# Designing a minibinder against a polymerase beta nucleotidyltransferase domain

## The starting design

The starting design was a helical minibinder of 90 residues, set against a polymerase beta nucleotidyltransferase domain-containing protein from Actinomycetota. All structures and binding effects described here were computed by a predictive model, and none was measured at the bench.

Target: MIVVIPGALRGEIIDVLRGAGARFAFLHGSRASGACRPDSDVDVAAWWPGRAPQSFDVLLPPCVDLMVLNHAPLELAGRVALGGVLLFDDDPPARVHWVATTRKIYADELPRIRRSHREFMESMLRGR

Starting design: SIPERLFDELVAAIDAVLDDPKDRLIAKYHAEKMFRKFLRRNPGGPTERDLEQFTVPLHFYIVEYFGLSPEKEADLKAKFIEAVDRVLNQ

Predicted structure:
Amino acid sequence: MIVVIPGALRGEIIDVLRGAGARFAFLHGSRASGACRPDSDVDVAAWWPGRAPQSFDVLLPPCVDLMVLNHAPLELAGRVALGGVLLFDDDPPARVHWVATTRKIYADELPRIRRSHREFMESMLRGR
Amino acid sequence: SIPERLFDELVAAIDAVLDDPKDRLIAKYHAEKMFRKFLRRNPGGPTERDLEQFTVPLHFYIVEYFGLSPEKEADLKAKFIEAVDRVLNQ
Repeated sequence: MIVVIPGALRGEIIDVLRGAGARFAFLHGSRASGACRPDSDVDVAAWWPGRAPQSFDVLLPPCVDLMVLNHAPLELAGRVALGGVLLFDDDPPARVHWVATTRKIYADELPRIRRSHREFMESMLRGR
Repeated sequence: SIPERLFDELVAAIDAVLDDPKDRLIAKYHAEKMFRKFLRRNPGGPTERDLEQFTVPLHFYIVEYFGLSPEKEADLKAKFIEAVDRVLNQ
């Protein structure tokens, strides 16, 4: 479970996020998928029940990259909802609701997101 | 360097479409994180194609994060395309 990050670091991340008021958090990115290098950032995503902080207002070790799920773009939040590994969960009803809702919205929007990215890249190439 | 010059131009474009100084600081923070990750994924230096591809996810990130109006969304896209042209077609 914690094989991809040191236990002391995992504990520190959890303690800081709880102290900041987060109710649940996920590991995501290369460390969640198991494709990480030892020097990879530790990608963490966390959720707040009310007003969420900005990520830079949460004091985490420099190797930790925090995503605040409350205002994350759908493409990023959707990936966390599908493939994130739970770090802690102090509010299971909120976590279940967030995951289910985010997955549904993401699945509904994904074809439009993919088309928009392709069209932008095509516009970039034609302008050259 | 060319990647840093392009990135500076992209940040300037983002600043031009955001009115609130707080939003500009937030946008710069997230753009810099994305740029650092992009550079790490391209350790031998990004190609021109890589730089063009970087602009697309950055554009959509800013649009979604700040809920840009369709007018500002289009303006930012145009500014990004112009920045690529200025930096890569010197």

Binder helix 2 rested on the target's Gln54 and Phe56 and presented basic side chains to an acidic patch made of Asp41, Asp43 and Asp65. Helices 3 and 4 covered a target helix bearing His117, Phe120, Met121 and Met124, with Arg128 just beyond. The far end of helix 3 met the target's His71 to Leu76 segment.

Each variant was made from, and compared with, the best design up to that point, called the parent.

## Helix 3 and the acidic patch

The first variant had phenylalanine in place of Arg49 and tryptophan in place of Glu64, both on binder helix 3. Computed binding fell sharply. In the parent, Arg49 only grazed the target's Leu125, while Glu64 lay against Pro73 and hydrogen-bonded to the backbone of Leu74. A bulky indole would be a poor stand-in for that carboxylate, but the variant could not be placed reliably on the target, and neither substitution can be singled out.

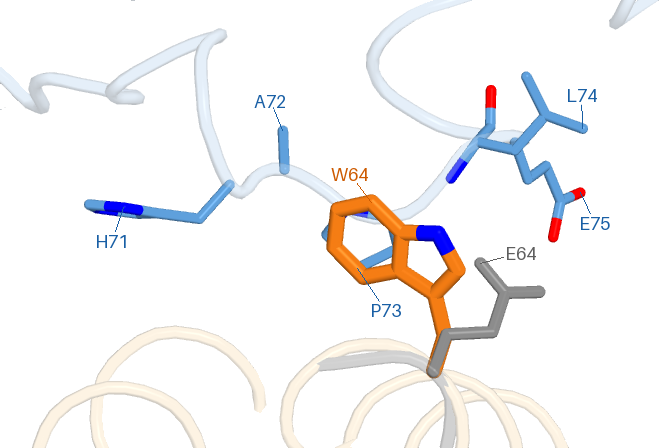
Tryptophan in place of Glu64, overlaid on the parent's pose near target Pro73 and Leu74, with the old side chain gray, the new one orange and target residues blue. Throughout, dashed lines are the polar contacts of just the one model drawn; the description keeps to bonds found in a majority of the models.

Arginine in place of Lys37, on helix 2, together with histidine in place of Glu64, was predicted to be strongly deleterious. Lys37 had formed salt bridges with the target's Asp43 and Asp65. Arginine keeps that charge in a larger group, whereas histidine removes the charge at position 64. Again no dependable pose emerged. Both variants so far had replaced Glu64, which cast suspicion on that change without proving it responsible.

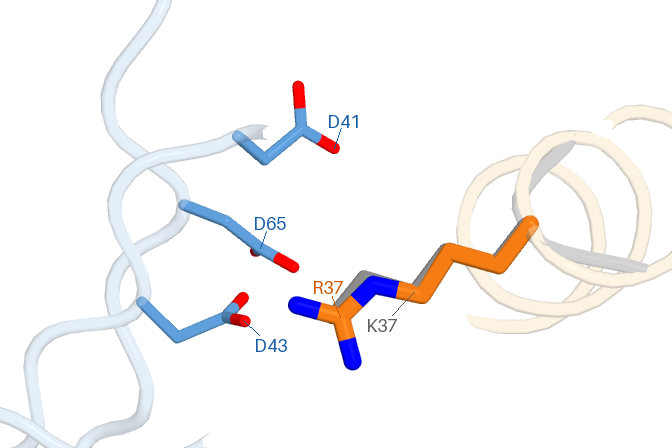
Arginine in place of Lys37, overlaid on the parent's pose beside target Asp41, Asp43 and Asp65.

With aspartate in place of Pro57, computed binding went up, and this variant became the parent. The proline had no consistent contact with the target, and the aspartate only brushed His117. Nearby, binder Glu52 gained packing against the target's Met121 as Gln53 lost it. These small shifts hardly explain the gain. Proline lacks a backbone amide hydrogen, so removing it from the middle of helix 3 may have allowed a more regular helix.

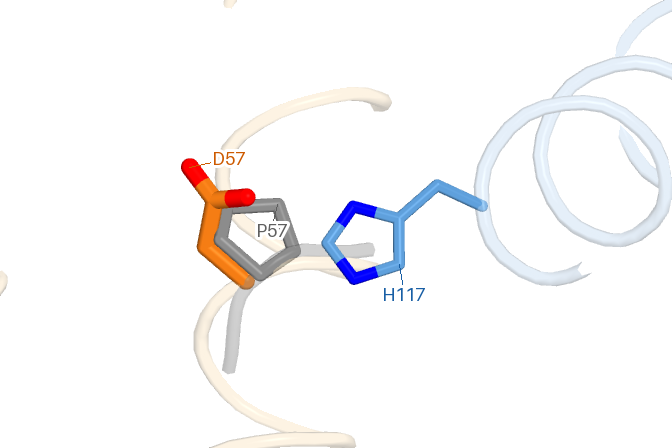
Aspartate in place of Pro57, near target His117.

Lysine in place of Glu64, combined with glutamate in place of Phe80 on helix 4, lowered computed binding. The lysine still lay on the target's Pro73 but made no hydrogen bond to the Leu74 backbone. Glu80 packed against Phe120, which the parent's phenylalanine now barely reached, and binder Gln53 returned to Met121. The lost hydrogen bond was a plausible cause, although putting a charge beside an aromatic ring could also have been costly.

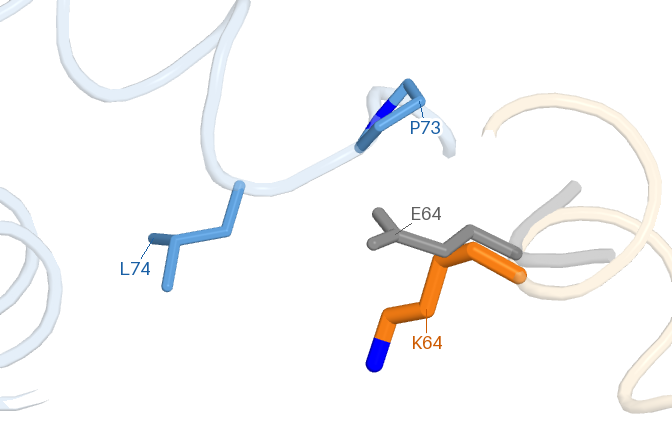
Lysine in place of Glu64, beside target Pro73 and Leu74.

Leucine in place of Glu64, with no other change, was predicted to be deleterious. Packing on the target's Pro73 survived, and binder Val56 gained contact with Met124, but the bond to Leu74 disappeared. This variant isolated position 64 and suggested that nonpolar contact was insufficient there. The exposed target backbone appeared to need a hydrogen-bond acceptor.

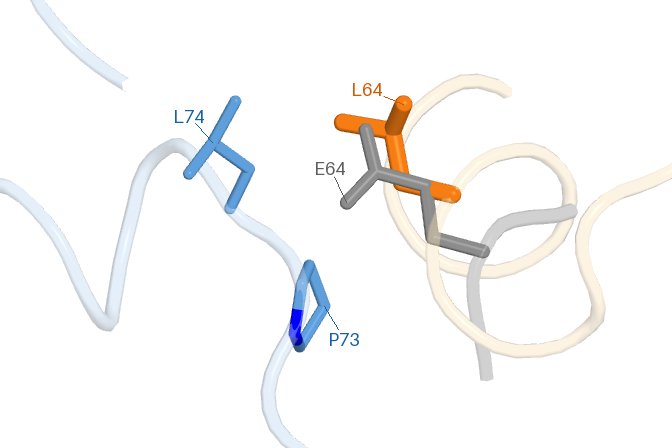
Leucine in place of Glu64, beside target Pro73 and Leu74.

Alanine in place of Arg40, on helix 2, left computed binding about where it was, and the parent was retained. The salt bridge to the target's Asp41 was lost, and the alanine made only glancing contact with the target's Arg37. However, binder Arg36, one helical turn away, took up a salt bridge with Asp41, which may have compensated.

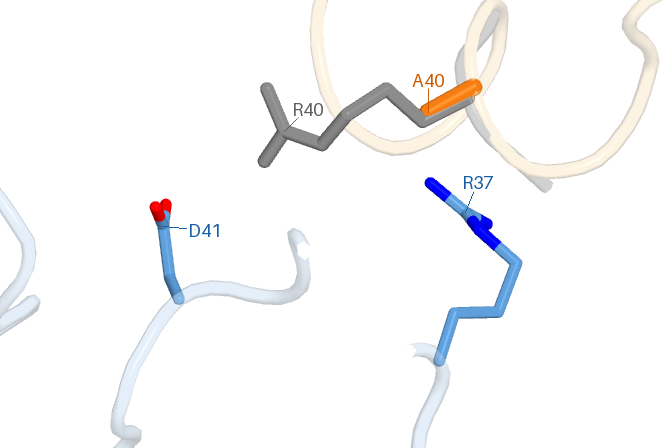
Alanine in place of Arg40, near target Arg37 and Asp41.

## The face around Phe120 and the methionines

The next variant carried tyrosine in place of Glu48, aspartate in place of Glu52 and serine in place of Phe60. Its predicted effect was severely deleterious. In the parent, these helix 3 residues had respectively paired with the target's Arg128, packed on Met121 and Met124, and covered Ser116, His117 and Phe120. The substitutions removed a charge, shortened a packing side chain and deleted an aromatic ring. Any could have mattered, and no trustworthy pose was available to distinguish them.

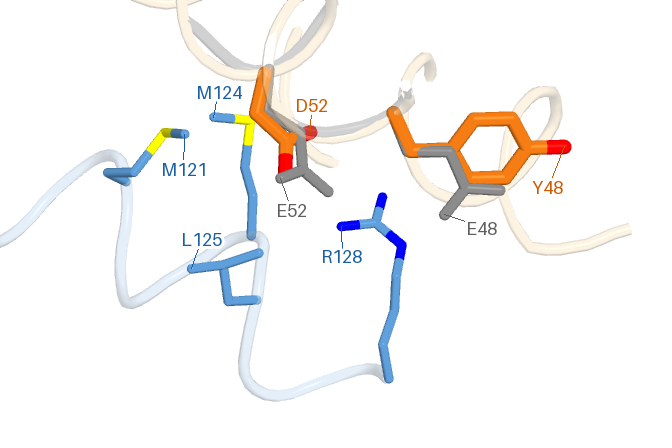
Aspartate in place of Glu52 and tyrosine in place of Glu48, overlaid on the parent's pose near target Met121, Met124, Leu125 and Arg128.

Isoleucine in place of Glu52, with phenylalanine in place of Tyr61, raised computed binding, and both were carried forward. Ile52 packed on the target's Met121 and Met124 as the glutamate had, and Phe61 kept the tyrosine's contacts with Pro73 and Leu76. Binder Gln53 also regained Met121. Each substitution removed a polar group beside nonpolar target residues, which probably made burial less costly, but their shares could not be separated.

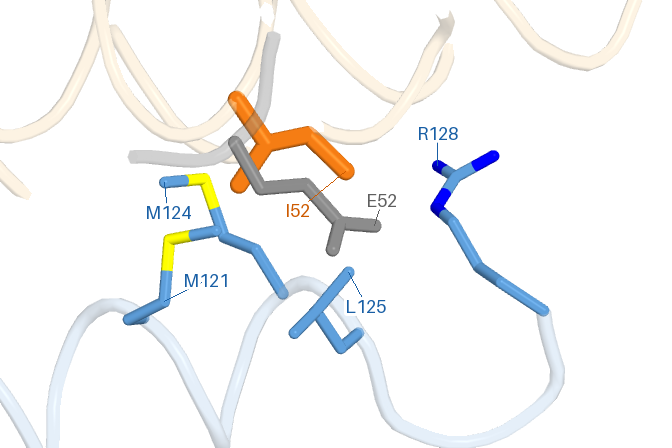
Isoleucine in place of Glu52, among target Met121, Met124, Leu125 and Arg128.

Aspartate in place of His59 was predicted to be neutral and was not kept. Both side chains packed against the target's Phe120. Because a small acid served about as well as an imidazole ring, this helix 3 position seemed to depend little on specific chemistry.

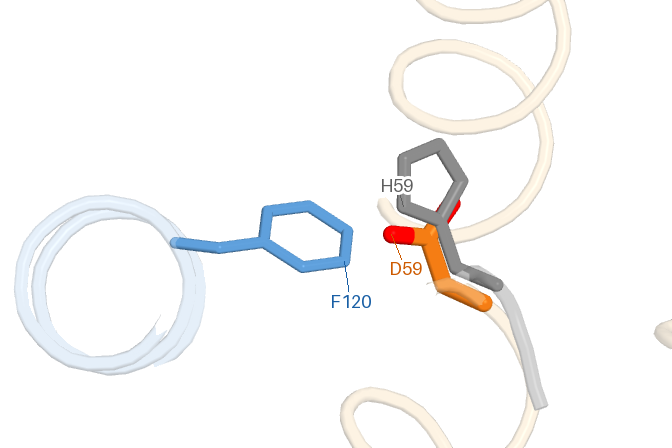
Aspartate in place of His59, against target Phe120.

## Phe56 and the margins of the interface

Computed binding was essentially unchanged by phenylalanine in place of Tyr29, so tyrosine stayed. In the parent, this helix 2 residue packed on the target's Phe56 and hydrogen-bonded to Ser55. Phenylalanine kept only the packing, suggesting that the hydroxyl contributed little.

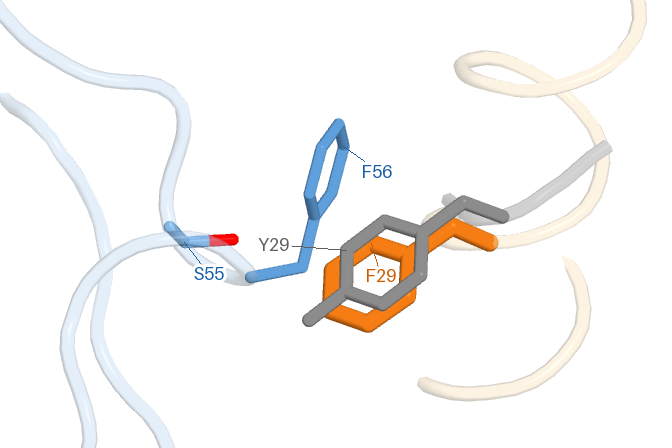
Phenylalanine in place of Tyr29, beside target Ser55 and Phe56.

Phenylalanine in place of Leu25 and lysine in place of Ile81 were together predicted to be beneficial, giving a new parent. On helix 2, Leu25 had made no lasting target contact, whereas Phe25 reached Phe56. On helix 4, Ile81 had packed on the target's Phe120 and Met124, and Lys81 lay on Ser123 and Met124 instead. Added aromatic packing could explain the gain, but so could the lysine, which can rest its hydrocarbon stem on a surface while leaving its charge in water.

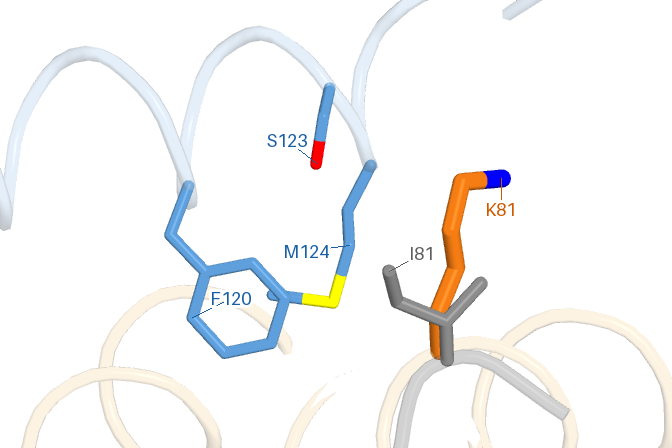
Lysine in place of Ile81, near target Phe120, Ser123 and Met124.

Phenylalanine in place of Tyr29 was then tried on this new parent, and the prediction was again neutral. The ring stayed on the target's Phe56 and the Ser55 hydrogen bond was lost. That bond thus appeared dispensable with Phe25 alongside as well, although the parent kept its tyrosine.

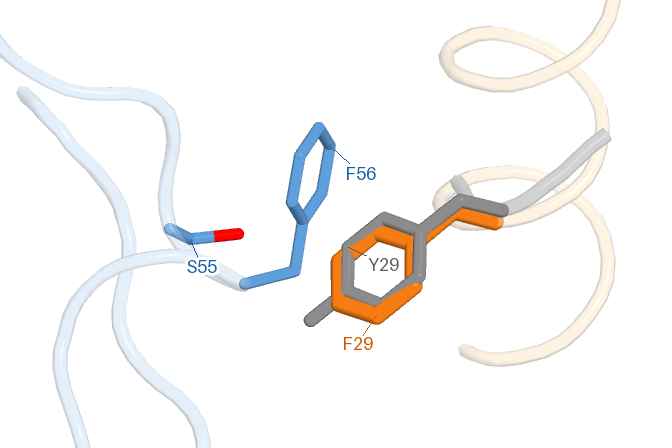
Phenylalanine in place of Tyr29 on the updated parent, beside target Ser55 and Phe56.

When glutamine in place of Lys37 was combined with serine in place of Asp85, computed binding went down. Gln37 still reached the target's Asp43 and Asp65, but through hydrogen bonds instead of salt bridges. On helix 4, Asp85 had paired with the target's Arg128, while serine made no persistent contact. Charge complementarity was lost at separate sites, and either loss or both may have caused the decline.

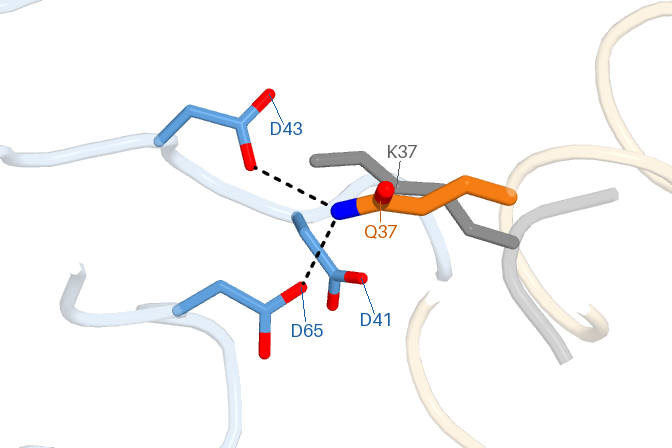
Glutamine in place of Lys37, facing target Asp41, Asp43 and Asp65.

Arginine in place of Lys22 made no appreciable difference to computed binding and was dropped. The lysine had no regular partner on the target, and the arginine merely skimmed Gln54. This helix 2 position probably lay too far out to matter.

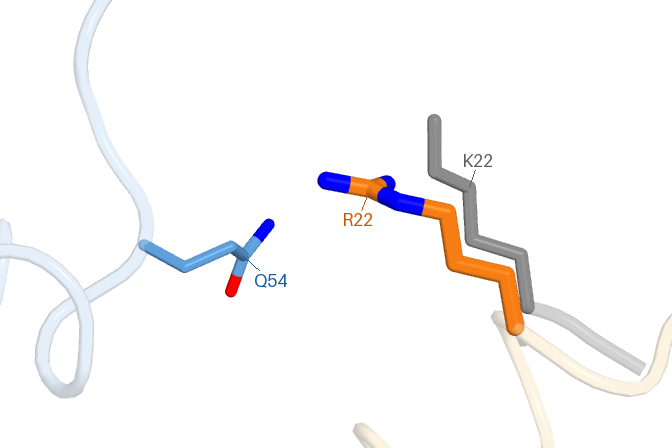
Arginine in place of Lys22, near target Gln54.

## Contacts around Asp65 and Arg128

A variant with arginine in place of Lys33 and leucine in place of Ile52 was predicted to be neutral, and the parent stood. On helix 2, Arg33 preserved the lysine's packing and salt bridge with the target's Asp65 but lost its hydrogen bond to the Leu66 backbone. Leu52 stayed on Met121 and Met124 and touched Leu125 instead of Arg128. Both conservative changes seemed tolerated, unless opposing effects cancelled.

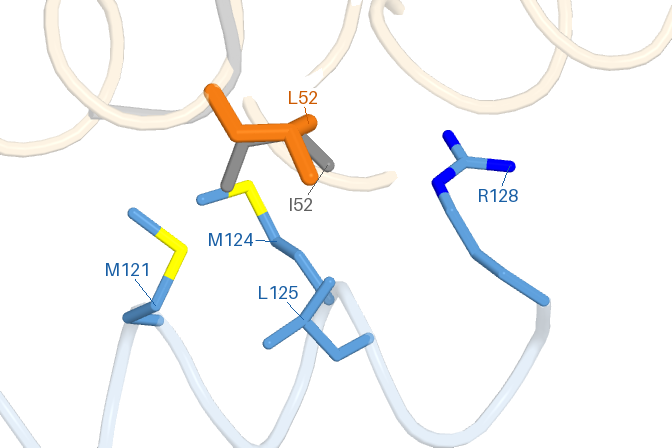
Leucine in place of Ile52, among target Met121, Met124, Leu125 and Arg128.

Arginine in place of Lys33, aspartate in place of Glu64 and aspartate in place of Asn89 jointly increased computed binding, and all three were adopted. Arg33 again held the target's Asp65 without the Leu66 bond, and binder Tyr29 lost its bond to Ser55. Unlike the earlier replacements at its position, Asp64 was seen to keep both the Pro73 packing and the Leu74 hydrogen bond, consistent with a preference for a carboxylate. At the binder's C-terminus, Asp89 turned a hydrogen bond with the target's Arg128 into a salt bridge. No single substitution could be credited.

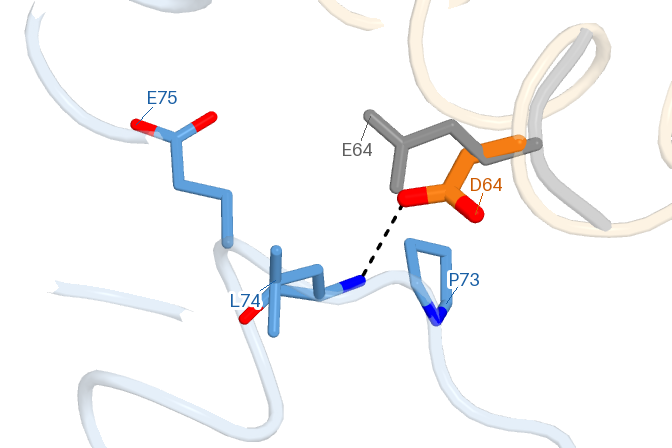
Aspartate in place of Glu64, beside target Pro73, Leu74 and Glu75.

With lysine in place of Phe25 and glycine in place of Asp89, computed binding held steady, and neither was kept. Lys25 still packed on the target's Phe56, and binder Tyr29 gained packing on Ser55. Gly89 hydrogen-bonded to the target's Arg128 through its backbone, replacing the salt bridge. Neither the ring at position 25 nor the acid at position 89 therefore appeared essential.

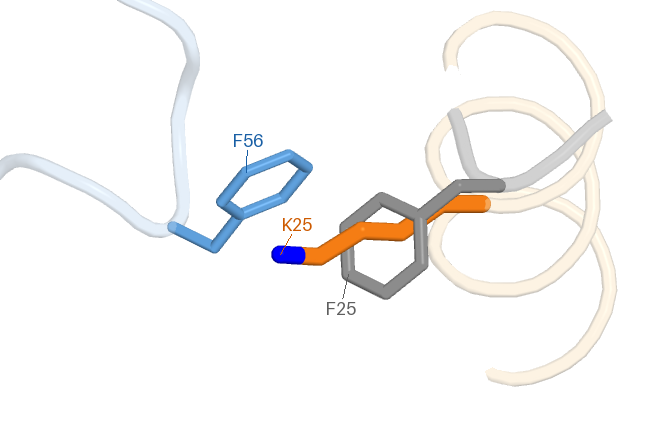
Lysine in place of Phe25, against target Phe56.

## The resulting design

The best design was the parent that incorporated Arg33, Asp64 and Asp89, along with the earlier Phe25, Ile52, Asp57, Phe61 and Lys81. Its computed binding was far above that of the starting design, and its interface was predicted with confidence.

Final design: SIPERLFDELVAAIDAVLDDPKDRFIAKYHAERMFRKFLRRNPGGPTERDLIQFTVDLHFFIVDYFGLSPEKEADLKAKFKEAVDRVLDQ

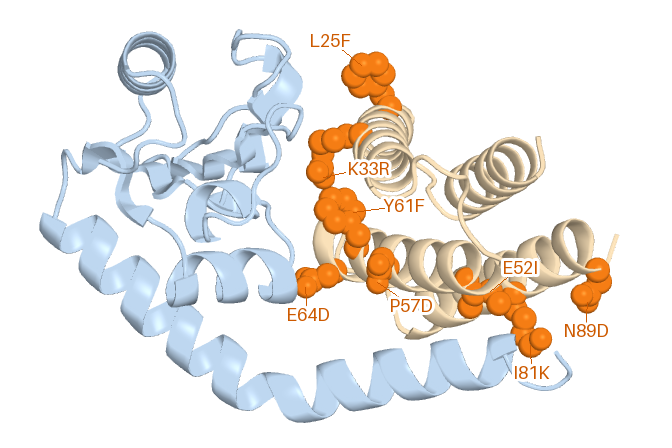
The whole final complex, with the target pale blue, the binder pale orange and side chains that differ from the start shown as orange spheres.

## What the target wants from a binder

The predictions favored nonpolar cover for the target helix bearing Phe120, Met121 and Met124. Binder Val56 and Phe60 supplied much of it, with isoleucine or leucine at position 52, although none was tested alone. Aspartate was preferred to proline at position 57, perhaps for the sake of helix shape. Binder Phe61 and Tyr65 lay against the region around the target's Pro73, and positions 25, 26 and 29 covered Phe56, with either tyrosine or phenylalanine serving at 29.

The clearest polar preference was for a carboxylate at binder position 64, accepting a hydrogen bond from the target's Leu74 backbone. The favored designs also had lysine or arginine at position 33 and lysine at 37, facing the target's Asp65 and Asp43, and an acid at 85 opposite Arg128. Binder positions 22, 40 and 59 tolerated the substitutions tried, as did 25 and 89 together.

The predictions argued against nonpolar or basic residues at position 64, and against neutralizing positions 37 and 85 together. They also disfavored shrinking the side chains at 52 and 60 while removing the acid at 48. Apart from leucine at 64, these warnings rested on combined substitutions.